# Tuning a minibinder against a DUF2188 domain

The target is a DUF2188 domain-containing protein from Pseudonocardiaceae. Its binding site combines a helix, which presents hydrophobic side chains among polar and charged ones, with a neighboring strand. A binder has to cover the greasy patches while finding partners for any polar groups it buries.

Target sequence: MPHAPNKVIIEPITVNYTPDGPNWTITVTQGSKELKATEPGLIAARCRADQITEELEPDKHTRVVVHTLNGDPIEFTMAYLQARHGVSAAGLITQQRTNSPNYQY

Starting binder, 88 residues: MSSEEYVQDFLDALFTLASGLGNPELAEKIQELYENAPKMSIKEIKKALIDLIKKLLKYFKENNISKKIYYFLKKILFKSFDEIISSN

Co-folded model of the target and the binder:
């Protein structure tokens, strides 16, 4: 009886998001491959990342993508959900502080 | 945005988080929920998401990770479901 074929080990794709002035730059890495793109917002950057990662690995059952903001997946998750749902971390930490930074995601 | 889109966004974000934190067991459970969600009622989805977020809280405690994201996810999730129910 034949065994299932050897599992192909697909290197995970990492998408790192960095603020870049008014824009967001993504760095997409898979093994030795590295691709960069710049978008005017975090949602647009995620859309570009989805396009690039789908092109790198079209089979979604083997596609493993890790999204990080400045290397931190927790920070990405919070920033992305804030952008999608219109709730900013600054809004939750009061905007009335005179020295509060303006967050633009 | 539809209720399905909000749920898909949350589950997608939770899946990438679990993967990035190196918890494949949790990532797999999230993927199962993501695939099953179109066949579930809104009440079933809400309960499953709450249970999932509680599992994340346990993981965060065990790994000394800030609970700020747990409260953030919980607040967003409940706000989204309230808006969807009210708009029906």

All structures here are computer models, and every effect on binding is predicted from them rather than measured.

The binder meets the target mainly through helices 1 and 4. Each mutant carries one swap and is compared with the baseline, the best design so far. Swaps always refer to binder residues.

## S19A

S19, in binder helix 1, only grazes V66 on the target strand. Replacing it with alanine is predicted to leave binding about the same.

A19 lightly brushes the target's V65 and V66. The serine hydroxyl apparently contributes little at this edge of the interface, and the starting design remains the baseline.

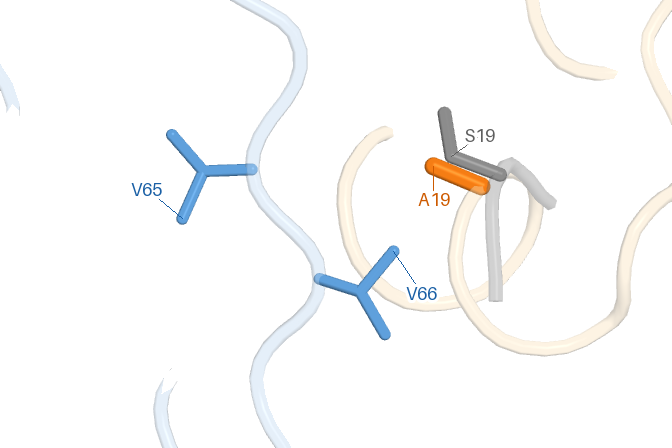
S19A beside target V65 and V66, with the old side chain gray, the new one orange and target residues blue, as in all the close-ups. The close-ups each come from a single predicted structure, whose polar contacts are dashed; the text follows the consensus of the predictions, so the two can differ.

## L17I

L17, also in helix 1, rests against I74 and T77 on the target helix. The isoleucine mutant is predicted to bind more weakly.

It has no reliable docked model, so the reason must be inferred. Isoleucine is as large and hydrophobic as leucine, but it branches at the beta carbon, next to the backbone. That shape may fit the surface less well, and it is less favorable in a helix. L17 stays.

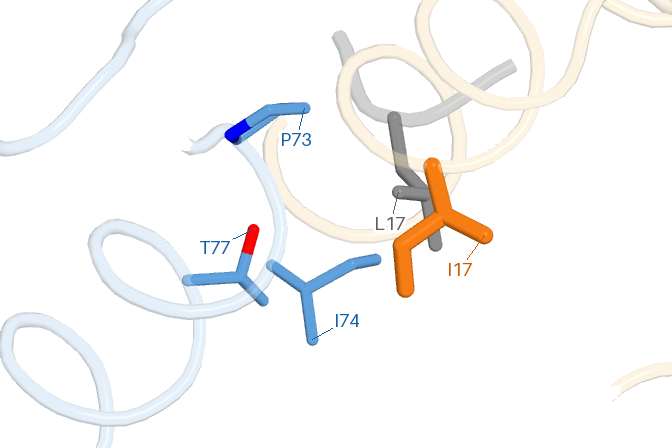
L17I with target P73, I74 and T77.

## K79R

K79, in helix 4, makes glancing contact with V87 in a target loop. With arginine here, predicted binding is essentially unchanged.

R79 finds no lasting partner on the target. The swap keeps the positive charge at a position that seems peripheral in this model, and it is not adopted.

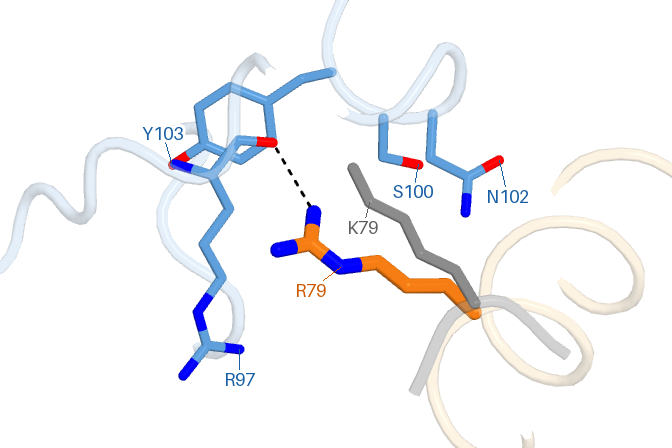
K79R with target R97, S100, N102 and Y103, the old binder superimposed on the new pose.

## L17T

This swap puts a smaller, polar threonine in place of the leucine that covers target I74 and T77. It is predicted to weaken binding.

The mutant cannot be placed on the target with confidence. Threonine offers less hydrophobic surface and shares isoleucine's beta branch. Taken together, the two swaps suggest that leucine's shape matters as well as its greasiness, so the baseline keeps it.

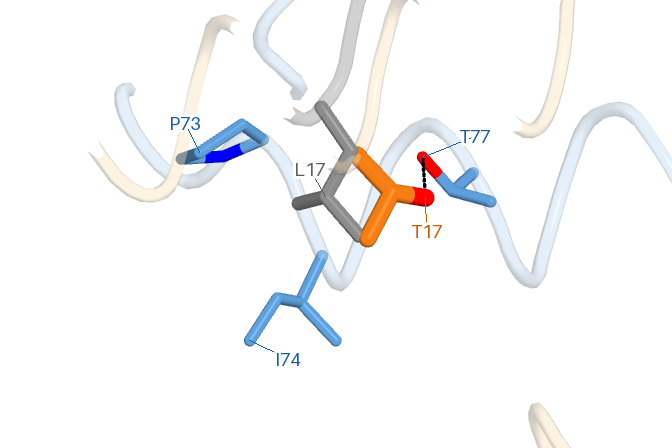
L17T with target P73, I74 and T77.

## D9N

D9, in helix 1, forms a salt bridge with the target's R84. Asparagine has nearly the same shape but no charge, and the mutant is predicted to bind more weakly.

Its position on the target is uncertain. An amide can still form hydrogen bonds, but it lacks a carboxylate's attraction to arginine, which plausibly explains the loss. D9 is retained.

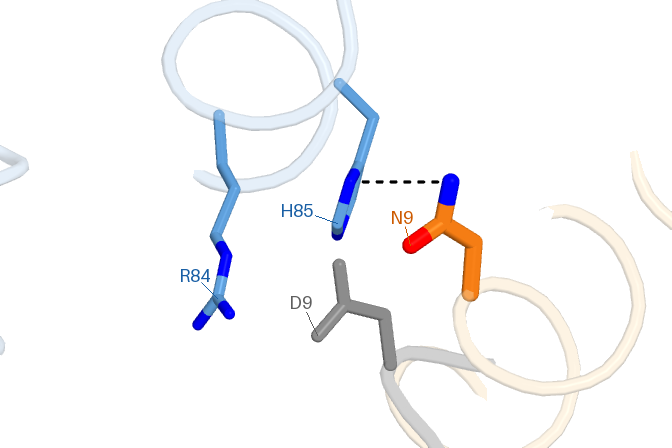
D9N near target R84 and H85.

## K75P

K75, in helix 4, lies against the target's L92. Proline at this position is predicted to weaken binding.

No dependable complex emerges. Proline has no backbone NH for the helical hydrogen bond and tends to kink a helix. The cost may therefore come less from the L92 contact than from disturbing the neighboring binder residues F72 and I76, which both touch the target. The swap is dropped.

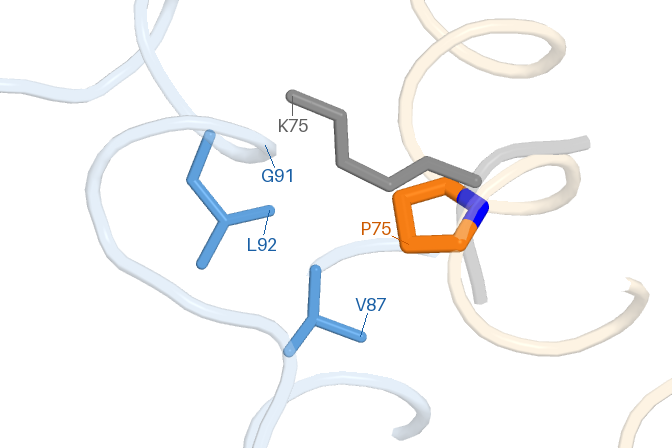
K75P with target V87, G91 and L92.

## I69E

I69, in helix 4, nestles among target I74, T77 and M78. The glutamate mutant is predicted to bind more weakly.

The modelling does not settle on a convincing arrangement. Burying a carboxylate against this largely nonpolar patch would strip away its water without supplying a countercharge, a likely source of the penalty. I69 stays.

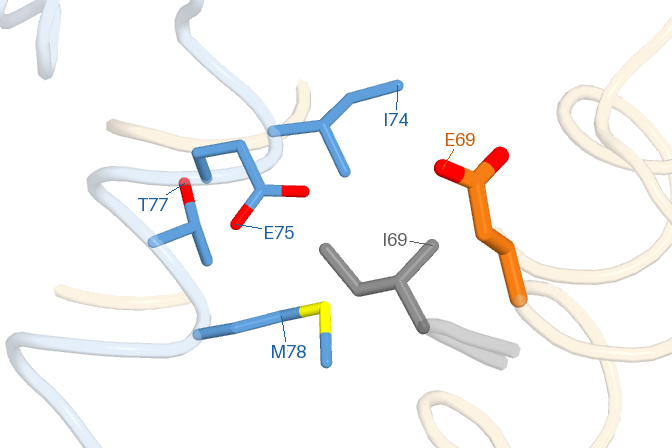
I69E overlaid on the earlier design's pose, with target I74, E75, T77 and M78.

## A13S

A13, in helix 1, sits against the target's L81. Serine adds a hydroxyl, and the mutant is predicted to bind more tightly.

S13 still touches L81, but the binder shifts on the target, and its F72 loses contact with that leucine. No new hydrogen bond is evident, so the contacts do not explain the gain. A13S is carried forward as the new baseline.

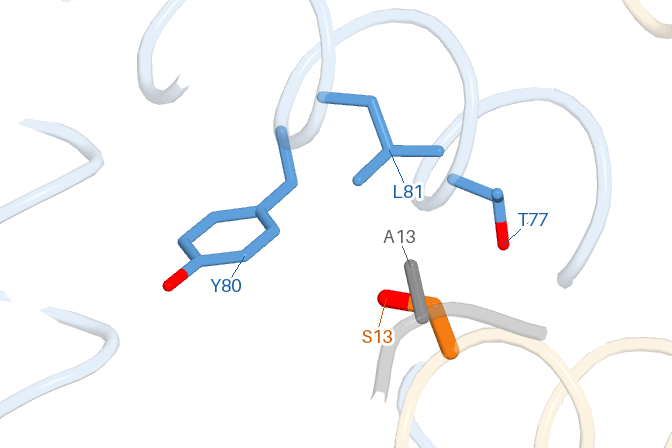
A13S with target T77, Y80 and L81.

## S13K

The newly installed S13, resting on target L81, now becomes lysine. This is predicted to weaken binding sharply.

The mutant has no trustworthy binding geometry. Alanine and serine are both small, whereas lysine would have to thread a long, charged side chain between closely packed helices. Position 13 probably lacks the room, and serine remains.

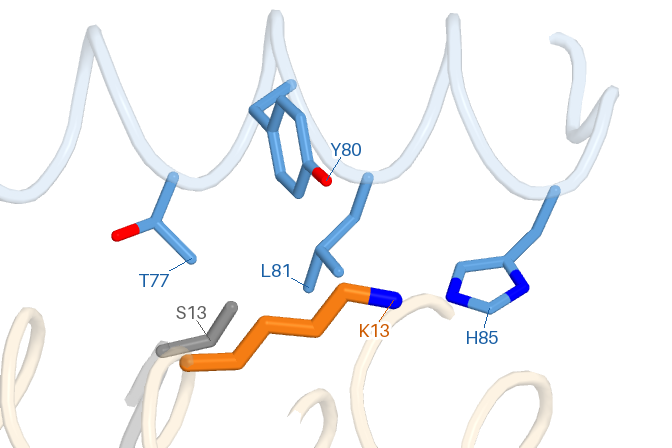
S13K overlaid on the earlier design's pose, with target T77, Y80, L81 and H85.

## L73I

L73, in helix 4, only skims the target's M78. The isoleucine mutant is predicted to bind much more weakly.

It cannot be docked reliably, and so slight a contact hardly accounts for so large an effect. L73 may help pack the binder's own helices, a role that a beta-branched side chain could upset. The leucine is kept, a reminder that little contact does not always mean freedom to change.

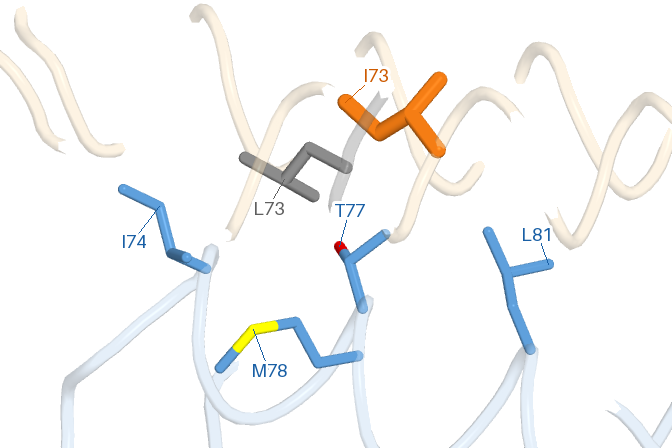
L73I overlaid on the earlier design's pose, with target I74, T77, M78 and L81.

## L21V

L21, in helix 1, leans on the target's I74. Shortening it to valine is predicted to make binding far weaker.

The resulting complex is too uncertain to read contacts from. Valine may fail to reach I74, and its beta branch may also strain the helix. The baseline is unchanged.

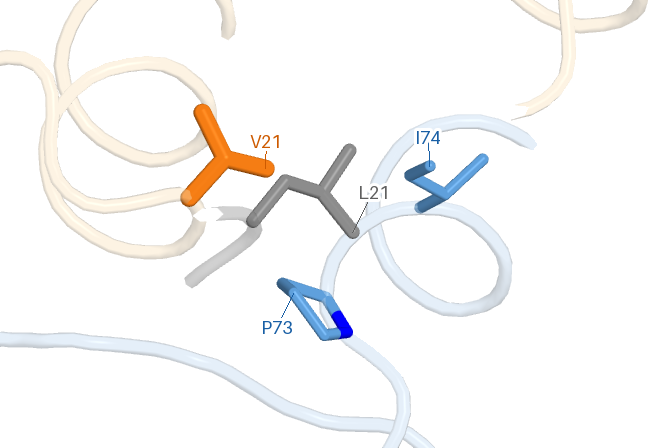
L21V with target P73 and I74.

## T16S

In the baseline, T16 of helix 1 hydrogen-bonds to the backbone of target H67 and presses against H67 and P73. Serine keeps the hydroxyl and removes a methyl group. The mutant is predicted to bind much more tightly.

S16 preserves the hydrogen bond but gives up the packing, and the binder shifts again. Its D12 gains a salt bridge with target K60, and its F72 returns to target L81, while its I76 leaves that leucine. The methyl may have held the binder in a less favorable position. T16S joins A13S in the baseline.

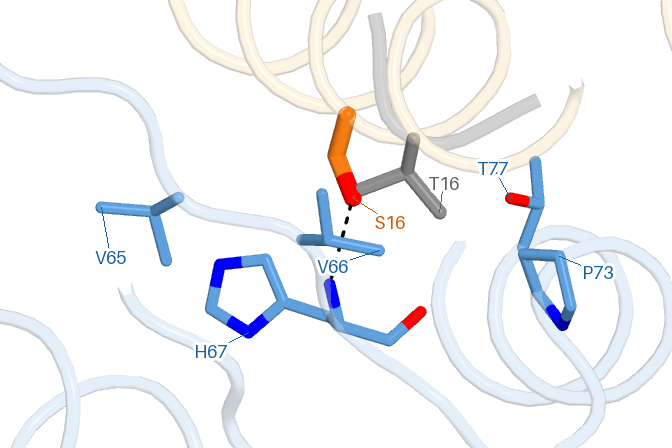
T16S with target V65, V66, H67, P73 and T77.

## Y6F

Y6, early in helix 1, lies against the target's H85. Removing its hydroxyl to give phenylalanine is predicted to strengthen binding.

F6 keeps the contact with H85, so the ring seems to be the useful part. The hydroxyl may have been partly buried without a good partner, though the contacts alone do not show this. The baseline becomes Y6F + A13S + T16S.

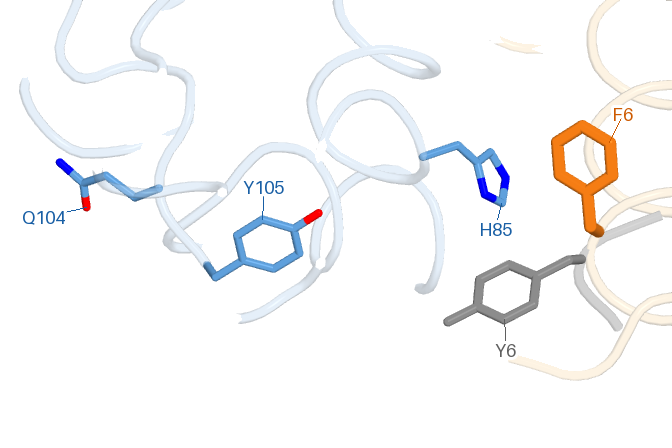
Y6F with target H85, Q104 and Y105.

## P24V

P24, in helix 2, has no consistent contact with the target. Valine makes no appreciable difference to predicted binding.

V24 likewise stays clear of the target. Elsewhere, binder K68 picks up a contact with target M78, without evident benefit. Position 24 appears to lie outside the interface, and the swap is not kept.

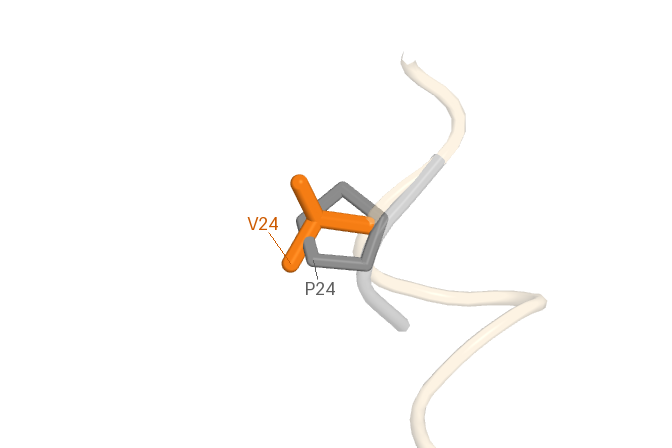
P24V, with no target residue close enough to be drawn.

## K79R on Y6F + A13S + T16S

In the current baseline, K79 hydrogen-bonds to the backbone of target H85 and lies along V87. The arginine mutant is predicted to bind about as tightly as the baseline.

R79 gives up both interactions and merely brushes target G86. This suggests that they are worth little, as is common for a flexible side chain at an exposed rim. K79 remains.

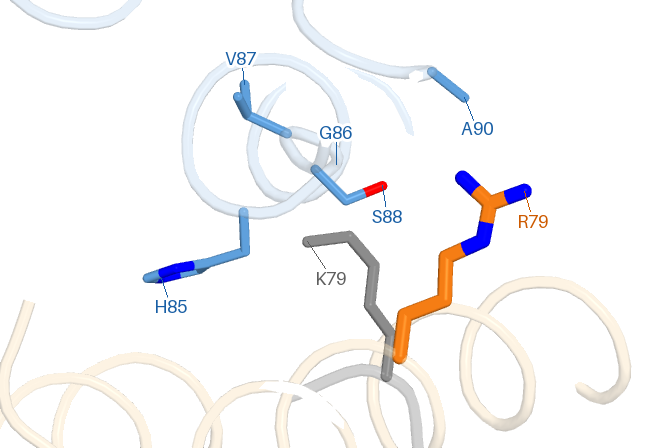
K79R with target H85, G86, V87, S88 and A90.

## M1K

M1, at the binder's N-terminus, rests on target H85. With lysine in its place, predicted binding hardly moves.

K1 only grazes target R84 and H85. Binder D9 regains its salt bridge with R84, while binder D12 and Y34 lose target K60, and binder F15 loses target V64. These changes may offset one another or reflect play in the model. M1 stays.

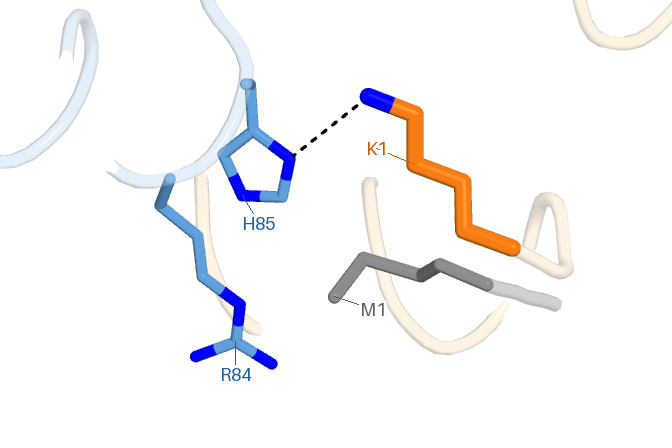
M1K beside target R84 and H85.

## The final design

The best design is Y6F + A13S + T16S. It is predicted to bind much more tightly than the starting binder, and its interface is modelled with confidence.

Final sequence: MSSEEFVQDFLDSLFSLASGLGNPELAEKIQELYENAPKMSIKEIKKALIDLIKKLLKYFKENNISKKIYYFLKKILFKSFDEIISSN

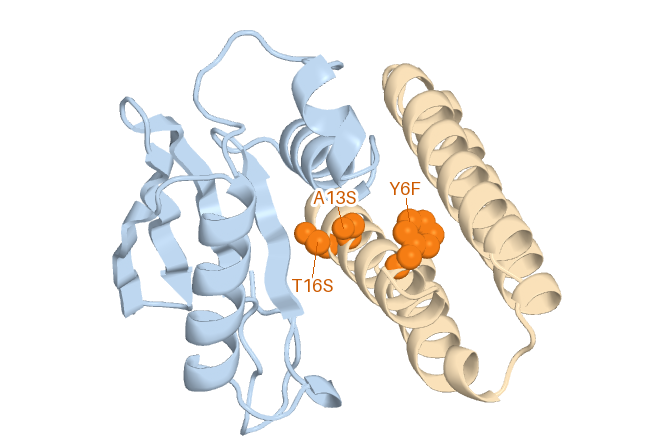
The whole final complex, with the target pale blue, the binder pale orange and the side chains that differ from the start as orange spheres.

## What this target wants from a binder

The predictions favor hydrophobic cover along the target helix. Binder L17, L21 and I69 gather around target I74, while binder F10 and F72 meet target L81. Target H85 is covered by binder I76 and F6, with phenylalanine preferred over tyrosine at position 6. F10, F72 and I76 were never swapped, so their importance rests on modelled contacts alone.

In the middle of helix 1, the models prefer small side chains: serine at 13 against target L81, and serine at 16 to hydrogen-bond with the target's H67 backbone. Aspartate is favored over asparagine at 9, although that comparison comes from the starting design, and D9 ends up hydrogen-bonded to target Y80 and H85 instead of paired with R84. Binder D12 and E35 add polar contacts to target K60 and H61, also untested by swaps.

The predictions argue against beta-branched replacements for leucines 17, 21 and 73, a long charged side chain at 13, an acid at 69 and proline at 75. They are indifferent to the swaps tried at 1, 19, 24 and 79. The favored changes each add or remove only a hydroxyl or a methyl group where the binder already touches the target.